Designing a helical minibinder against a HicB family antitoxin

The binder covers a largely polar surface of a HicB family antitoxin, from a type II toxin-antitoxin system of an uncultured Megasphaera species. Helices and loops present charged side chains, several threonines and an exposed methionine to the two helices of the 87-residue binder.

Target sequence: MKYAMQYVYPALFAQKKEGGYAIEFPDFPWLHAKGKTWTTAFAAAEEALNRWLWHAEEEGKALPRPTNPAALTPAADAFISLIKADTWEYRKKHDTRTIDRMITLPKWLDTMGQERAINYSMLLQSTLMEMFHHNH

Starting binder: SMIRHLKNKIEVLEAWLGQTKQYKQEEADEFAELEAELKSMDQGDQEVKDDLEDNAEMAKASSEEFDGNVADLQQQIAEAEAKLAAQ

Predicted complex (target, then binder):
């Protein structure tokens, strides 16, 4: 499944009686976040959304279409905020897993690469990142 | 060859290790900036006290996560180095 890797979903910030904020995502009812202030609650919401989406992408899950925020009616002591997620950037920071791949190339080209001390793994990684840059 | 593959892998992992340490420092700097801002406010204000505690907790969580990432990359480097030495 091909994923956008950049997403925006609405979140409901409800002020709690004991202070702080509880966050709920209409499109992900199981996903929650909280913080003592709206600023820390927002950061927690970003983290929760990025992590869930990252793992959903790894599992090949279909993602819900974001609920239109205009269709939401928050309670009197709550408000709506849009939360952006960027699973490409999240992976770059947090996914340390590696995989080994065997490659095949013409011998004469390999000879030239060795003479110039080319790191093929670094070259491949850089090329793939550049190739996918504009989809991010 | 396996020797060249392992040397290439170590170089990639070391670059990632350096970048991960940079990410750790950047997030630590953001938390430190917010801490300094909060400490300039009324310390008798309960919301300011709560924000300082939250910021410290988030900074600790961030540091621990990046330390784990650093440790994982260091382990992968050590494993590749051991394989290289066995060649």
């Amino acid at each position: 499944m091909k994923y956008a890797m950049q997403y925006v979903y609405p979140a409901l910030f409800a002020q709690k009686k004991e202070g702080g904020y509880a966050i709920e995502f209409p499109d992900f009812p199981w996903l929650h976040a909280k913080g003592k202030t709206w600023t820390t609650a927002f950061a927690a919401a970003e983290e929760a959304l990025n992590r869930w989406l990252w793992h959903a992408e790894e599992e090949g899950k279909a993602l819900p279409r974001p609920t239109n925020p205009a269709a939401l009616t928050p309670a009197a002591d709550a408000f709506i905020s849009l939360i952006k997620a960027d699973t490409w950037e999240y992976r770059k920071k947090h996914d340390t897993r590696t995989i080994d791949r065997m490659i095949t190339l013409p011998k004469w080209l390999d000879t030239m690469g060795q003479e110039r001390a080319i790191n093929y793994s670094m070259l491949l990684q850089s090329t793939l990142m550049e190739m996918f840059h504009h989809n991010h | 060859s396996m020797i060249r593959h392992l040397k290439n892998k170590i170089e990639v992992l070391e670059a990632w290790l350096g970048q991960t340490k940079q990410y750790k420092q950047e997030e630590a700097d953001e938390f430190a900036e917010l801490e300094a801002e909060l400490k300039s406010m009324d310390q008798g204000d309960q919301e300011v006290k709560d924000d300082l505690e939250d910021n410290a907790e988030m900074a600790k969580a961030s540091s621990e996560e990046f330390d784990g990432n650093v440790a994982d990359l260091q382990q992968q480097i050590a494993e590749a180095e051991a394989k290289l030495a066995a060649q």

All structures and binding effects here are computed, not measured, and may be mistaken. Each variant is compared with the parent sequence, the best design up to that point.

With binder Glu11 to Leu and Met58 to Tyr, the complex is likely looser than the parent's. In the parent, Glu11 hydrogen-bonds to target Asn119 and Met58 rests on target Thr40. Leucine cannot make that bond, and tyrosine may be too bulky, but no reliable pose emerges to show which matters.

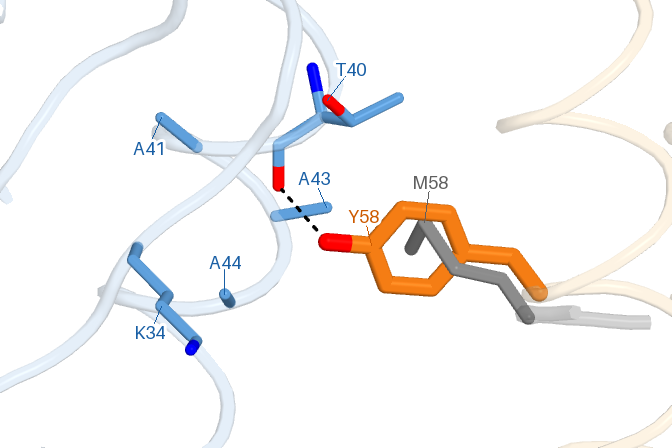
Met58 to Tyr near target Thr40 and Ala43, with the old side chain gray, the new one orange and target residues blue. Here and below, any dashes link polar atoms that lie close in one sampled model; some don't hold up in repeat predictions, and the text doesn't count them.

Under Trp16 to Phe and Asp51 to Glu, interaction with the target is predicted to be favoured. The smaller ring in the first helix leaves target Thr98 and Gln125 for Asp95 and Thr96. In the second helix, Glu51 gives up a hydrogen bond to target Thr37 and only grazes Thr39. These contacts do not readily explain the gain. Both substitutions enter the parent sequence.

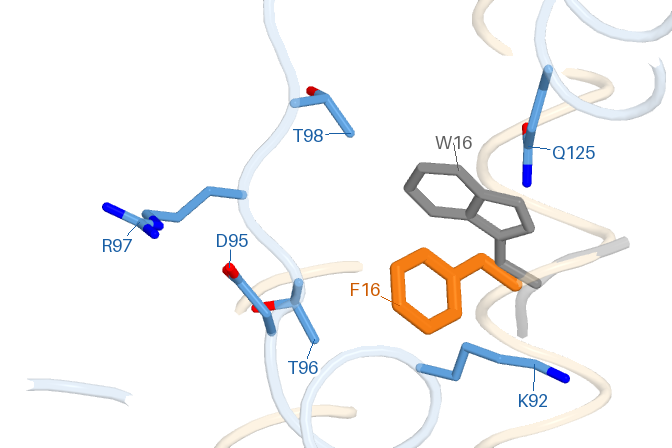
Trp16 to Phe among target Asp95, Thr96, Thr98 and Gln125.

In predicted binding, Lys9 to Ser with Glu11 to Lys is a large step backward. Serine cannot replace the salt bridge from Lys9 to target Asp100, and lysine cannot accept a hydrogen bond from target Asn119 as glutamate can. No dependable pose is found.

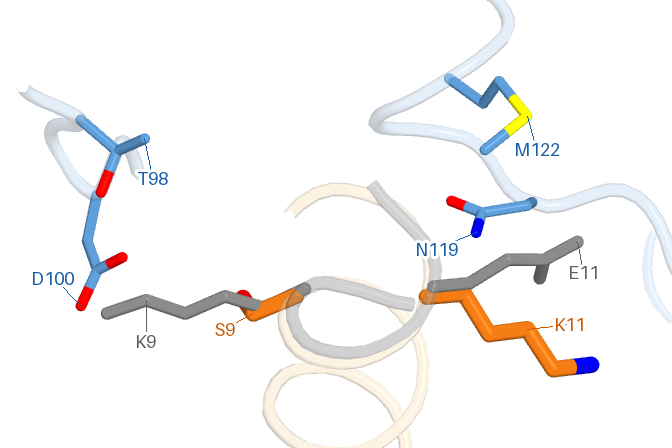
Lys9 to Ser and Glu11 to Lys near target Asp100 and Asn119.

Carrying Asp54 to Phe and Glu57 to Asp, the modelled complex appears less stable. Phe54 still touches target Thr40 but cannot hydrogen-bond to it, and the shorter Asp57 loses the salt bridge to target Lys36. This patch seems to prefer acidic partners with sufficient reach.

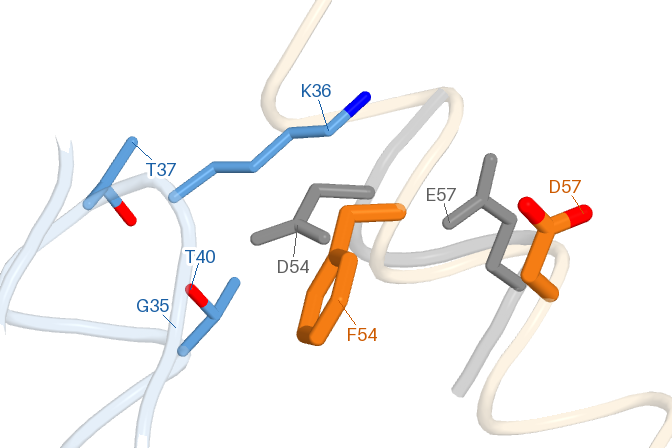
Asp54 to Phe and Glu57 to Asp beside target Lys36 and Thr40.

The variant with Leu13 to Phe and Asn69 to Gln shows much poorer predicted binding. Leu13 only brushes target Thr98 in the parent, while Asn69 lies against target Thr96. Both side chains grow, so crowding is possible, although the pose is too uncertain to tell.

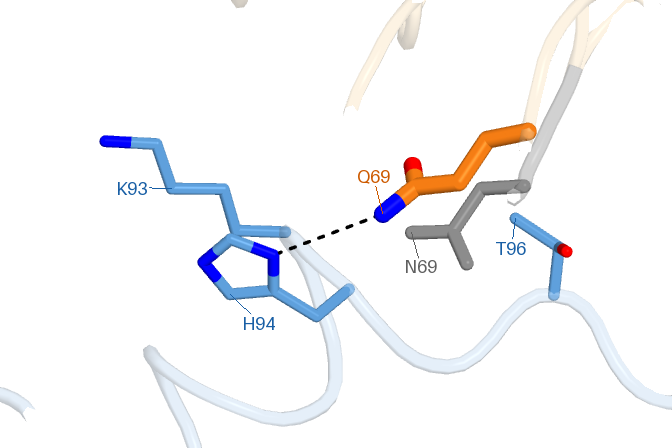
Asn69 to Gln near target Lys93, His94 and Thr96.

For Val12 to Thr with Asp72 to Ser, the computed result is a loss in binding. Ser72 preserves the hydrogen bond to target Thr96. Thr12 keeps contact with target Met122 and gains a hydrogen bond to Asn119, but leaves Ser121. A nonpolar side chain may suit the methionine's surroundings better.

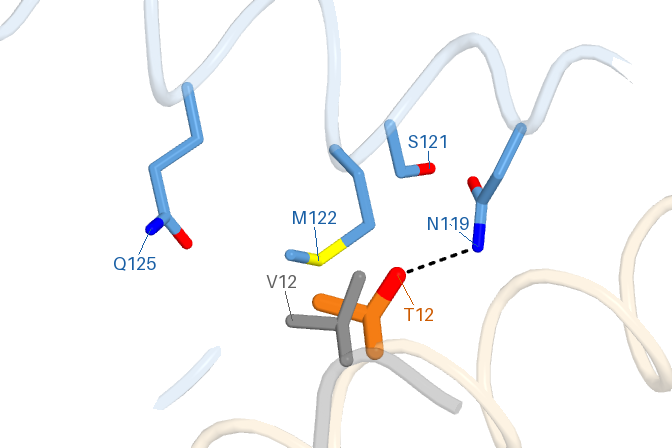
Val12 to Thr beside target Asn119, Ser121 and Met122.

With Lys9 to Gln and Glu57 to Asp, the complex is likely far looser, and no credible pose remains. The parent's salt bridges to target Asp100 and Lys36 are both at stake. Asp57 appeared earlier in a milder loss, whereas both neutral replacements of Lys9 accompany large ones, suggesting that its charge matters.

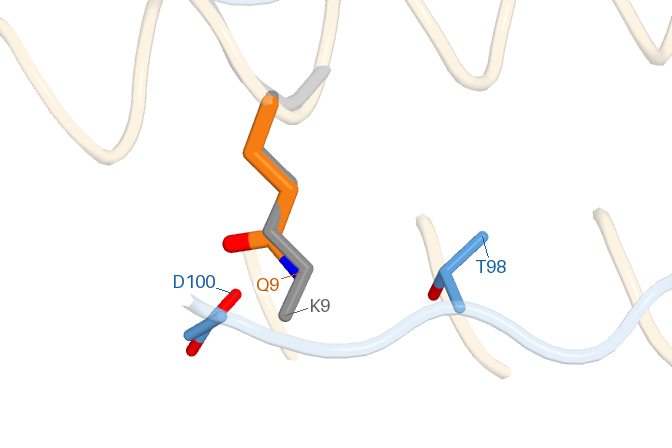
Lys9 to Gln near target Thr98 and Asp100.

Under Arg4 to Phe and Phe66 to Ser, interaction is predicted to be strongly disfavoured. Arg4 pairs with target Asp110 and hydrogen-bonds to Gln114, neither of which phenylalanine can do. Serine removes the ring that rests on target His94. The variant cannot be placed reliably.

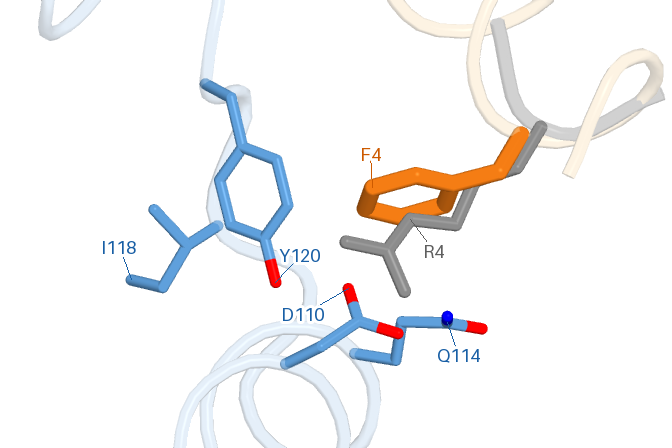
Arg4 to Phe near target Asp110, Gln114 and Tyr120.

In predicted binding, Arg4 to Gln with Phe16 to Trp is a step backward. Tryptophan regains its contacts with target Thr98 and Gln125, but Gln4 loses the salt bridge to target Asp110 and scarcely reaches Gln114. Both replacements of Arg4 thus hint that its charge is useful, though neither is tested alone.

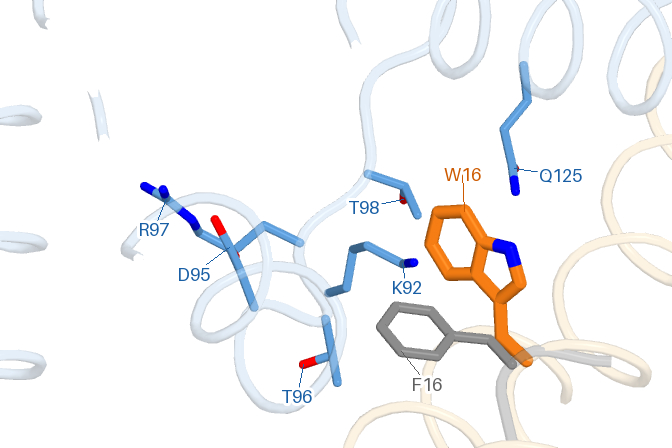
Phe16 to Trp among target Asp95, Thr96, Thr98 and Gln125.

Carrying Met58 to Leu and Glu65 to Tyr, the modelled complex appears less stable. Tyr65 lies against target His94 and removes a like-charge encounter with target Glu47, which ought to help. However, Leu58 keeps only target Ala43, losing Thr40, and binder Asp54 loses its hydrogen bond to that threonine. Flexible methionine may fit here better than leucine or tyrosine.

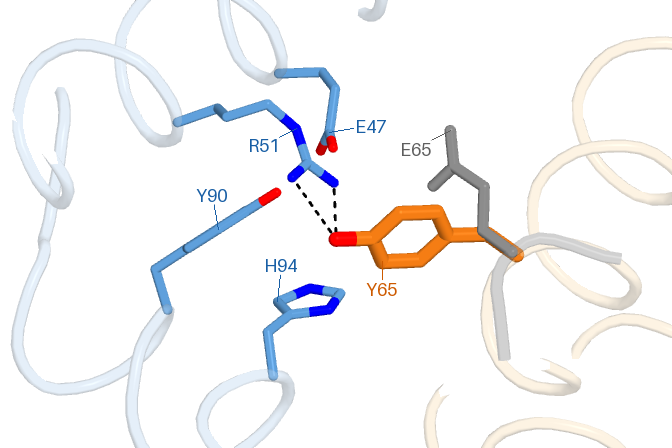
Glu65 to Tyr near target Glu47, Arg51 and His94.

The variant with Asn8 to Phe and Glu51 to Lys shows poorer predicted binding. Phe8 retains the backbone hydrogen bond to target Asn119 and spreads onto Ile118 and Tyr120. Lys51 loses a faint contact with target Thr39 and might be repelled by target Lys36. Extra contact evidently does not guarantee a gain.

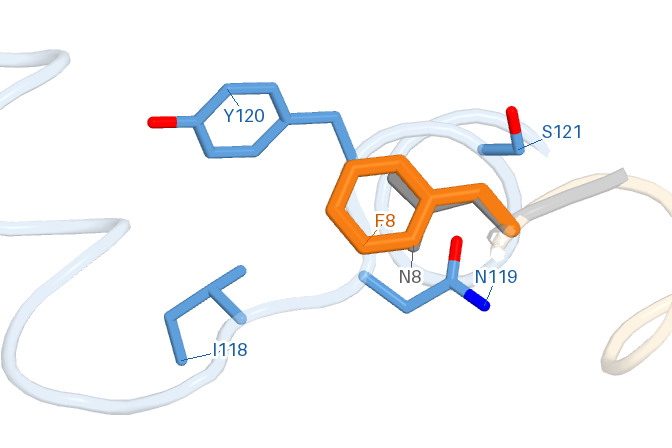
Asn8 to Phe beside target Ile118, Asn119 and Tyr120.

For His5 to Phe with Thr20 to Met, the computed result is a gain in binding. Phe5 sits against target Asp100 as histidine did. Met20 reaches target Lys93, where threonine had no lasting contact, plausibly using the lysine's hydrocarbon stem. Binder Glu27 and Glu53 also pair with target Lys93 and Lys36, respectively. Both substitutions are carried forward.

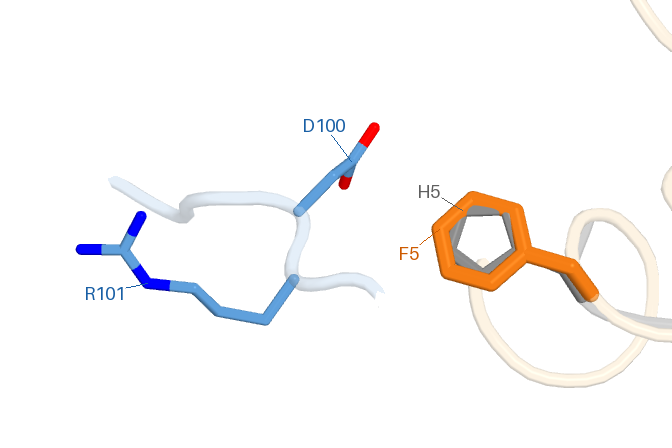
His5 to Phe beside target Asp100 and Arg101.

With Leu13 to Tyr and Phe66 to Leu, the complex is likely far looser and has no trustworthy pose. In the parent these residues only graze target Thr98 and Lys93, so their contacts explain little. Both aromatic replacements of Leu13 and both replacements of Phe66 accompany large losses, perhaps by disturbing the binder's own packing.

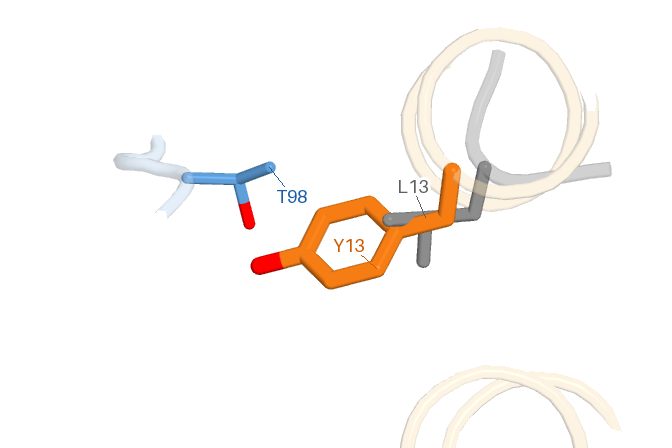
Leu13 to Tyr, overlaid on the parent's pose, near target Thr98.

Under Tyr23 to Gly and Glu27 to Arg, interaction is predicted to be strongly disfavoured, with no convincing pose. Both parent residues engage target Lys93, one by packing and the other by a salt bridge. Glycine removes the ring and tends to weaken helices, while arginine probably turns attraction into repulsion.

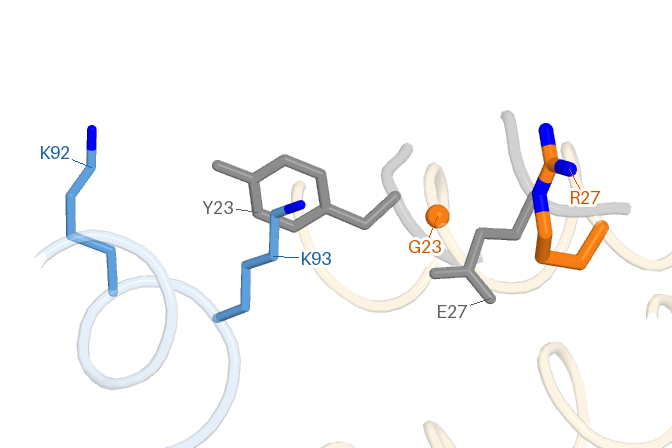
Tyr23 to Gly and Glu27 to Arg near target Lys92 and Lys93.

In predicted binding, Ser63 to Ile with Val70 to Ile is an improvement. Neither position in the second helix steadily touches the target before or after. Contacts shift elsewhere, with binder Arg4 pairing with target Asp110 and binder Glu27 releasing target Lys93. Better packing within the binder is a possible cause. Both isoleucines join the parent sequence.

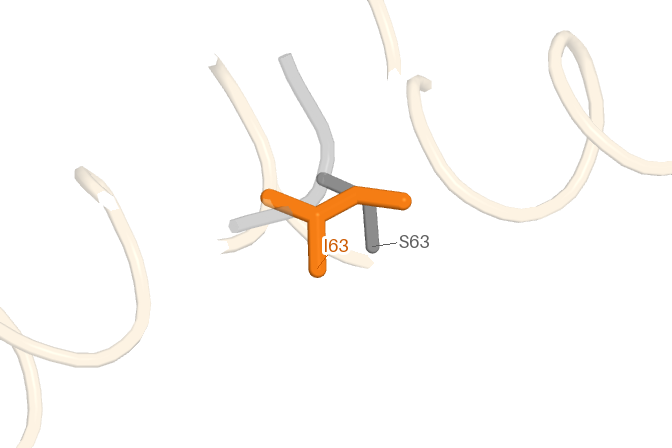
Ser63 to Ile, with no target residue close enough to be drawn.

Carrying Met20 to Phe and Leu34 to Tyr, the modelled complex appears more stable. Phe20 keeps target Lys93 and adds Thr96, while binder Phe16 moves from that threonine to target Thr98 and Gln125. The two rings may cover this stretch more completely. Position 34 makes no steady target contact with either residue. Both substitutions are kept.

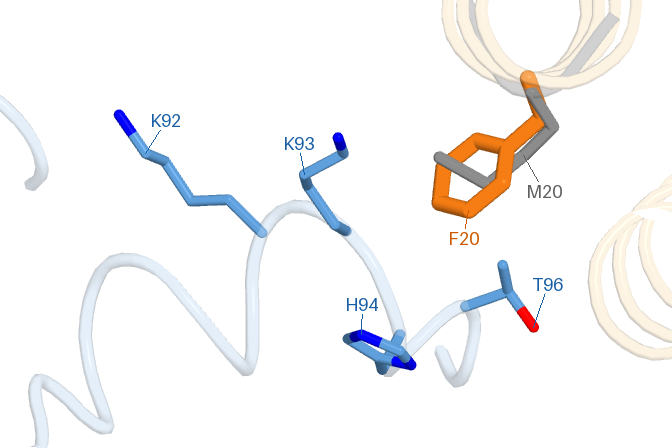
Met20 to Phe near target Lys93 and Thr96.

This design is the best overall, with a confidently modelled interface and much better predicted binding than the start. It carries Phe5, Phe16, Phe20, Tyr34, Glu51, Ile63 and Ile70.

Final binder: SMIRFLKNKIEVLEAFLGQFKQYKQEEADEFAEYEAELKSMDQGDQEVKDELEDNAEMAKASIEEFDGNIADLQQQIAEAEAKLAAQ

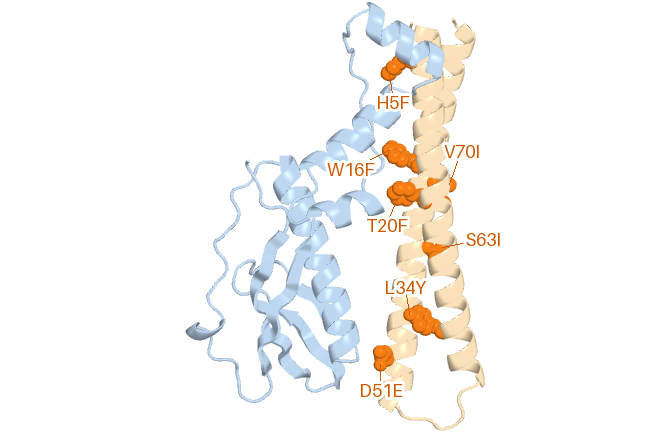
The whole final complex, with the target pale blue, the binder pale orange and side chains that differ from the start as orange spheres.

Since substitutions come in pairs, the lessons for single positions are inferences. In the first helix, the predictions favor positive charges at binder positions 4 and 9, facing target Asp110 and Asp100, and a hydrogen-bonding Glu11 beside target Asn119. They favor nonpolar Val12 against target Met122, and aromatic rings at binder positions 16, 20 and 23 along target Thr98, Gln125, Thr96 and Lys93.

In the second helix, they favor acidic residues, including Asp54, around target Lys36 and Thr40, and Met58 over target Thr40 and Ala43. Binder Asn69, Asp72, Leu73 and Gln76 complete the cover of target Thr96. The predictions argue against neutralizing Arg4 or Lys9, placing positive charge near the target's lysines, putting an aromatic ring at binder position 13 or removing the one at 66.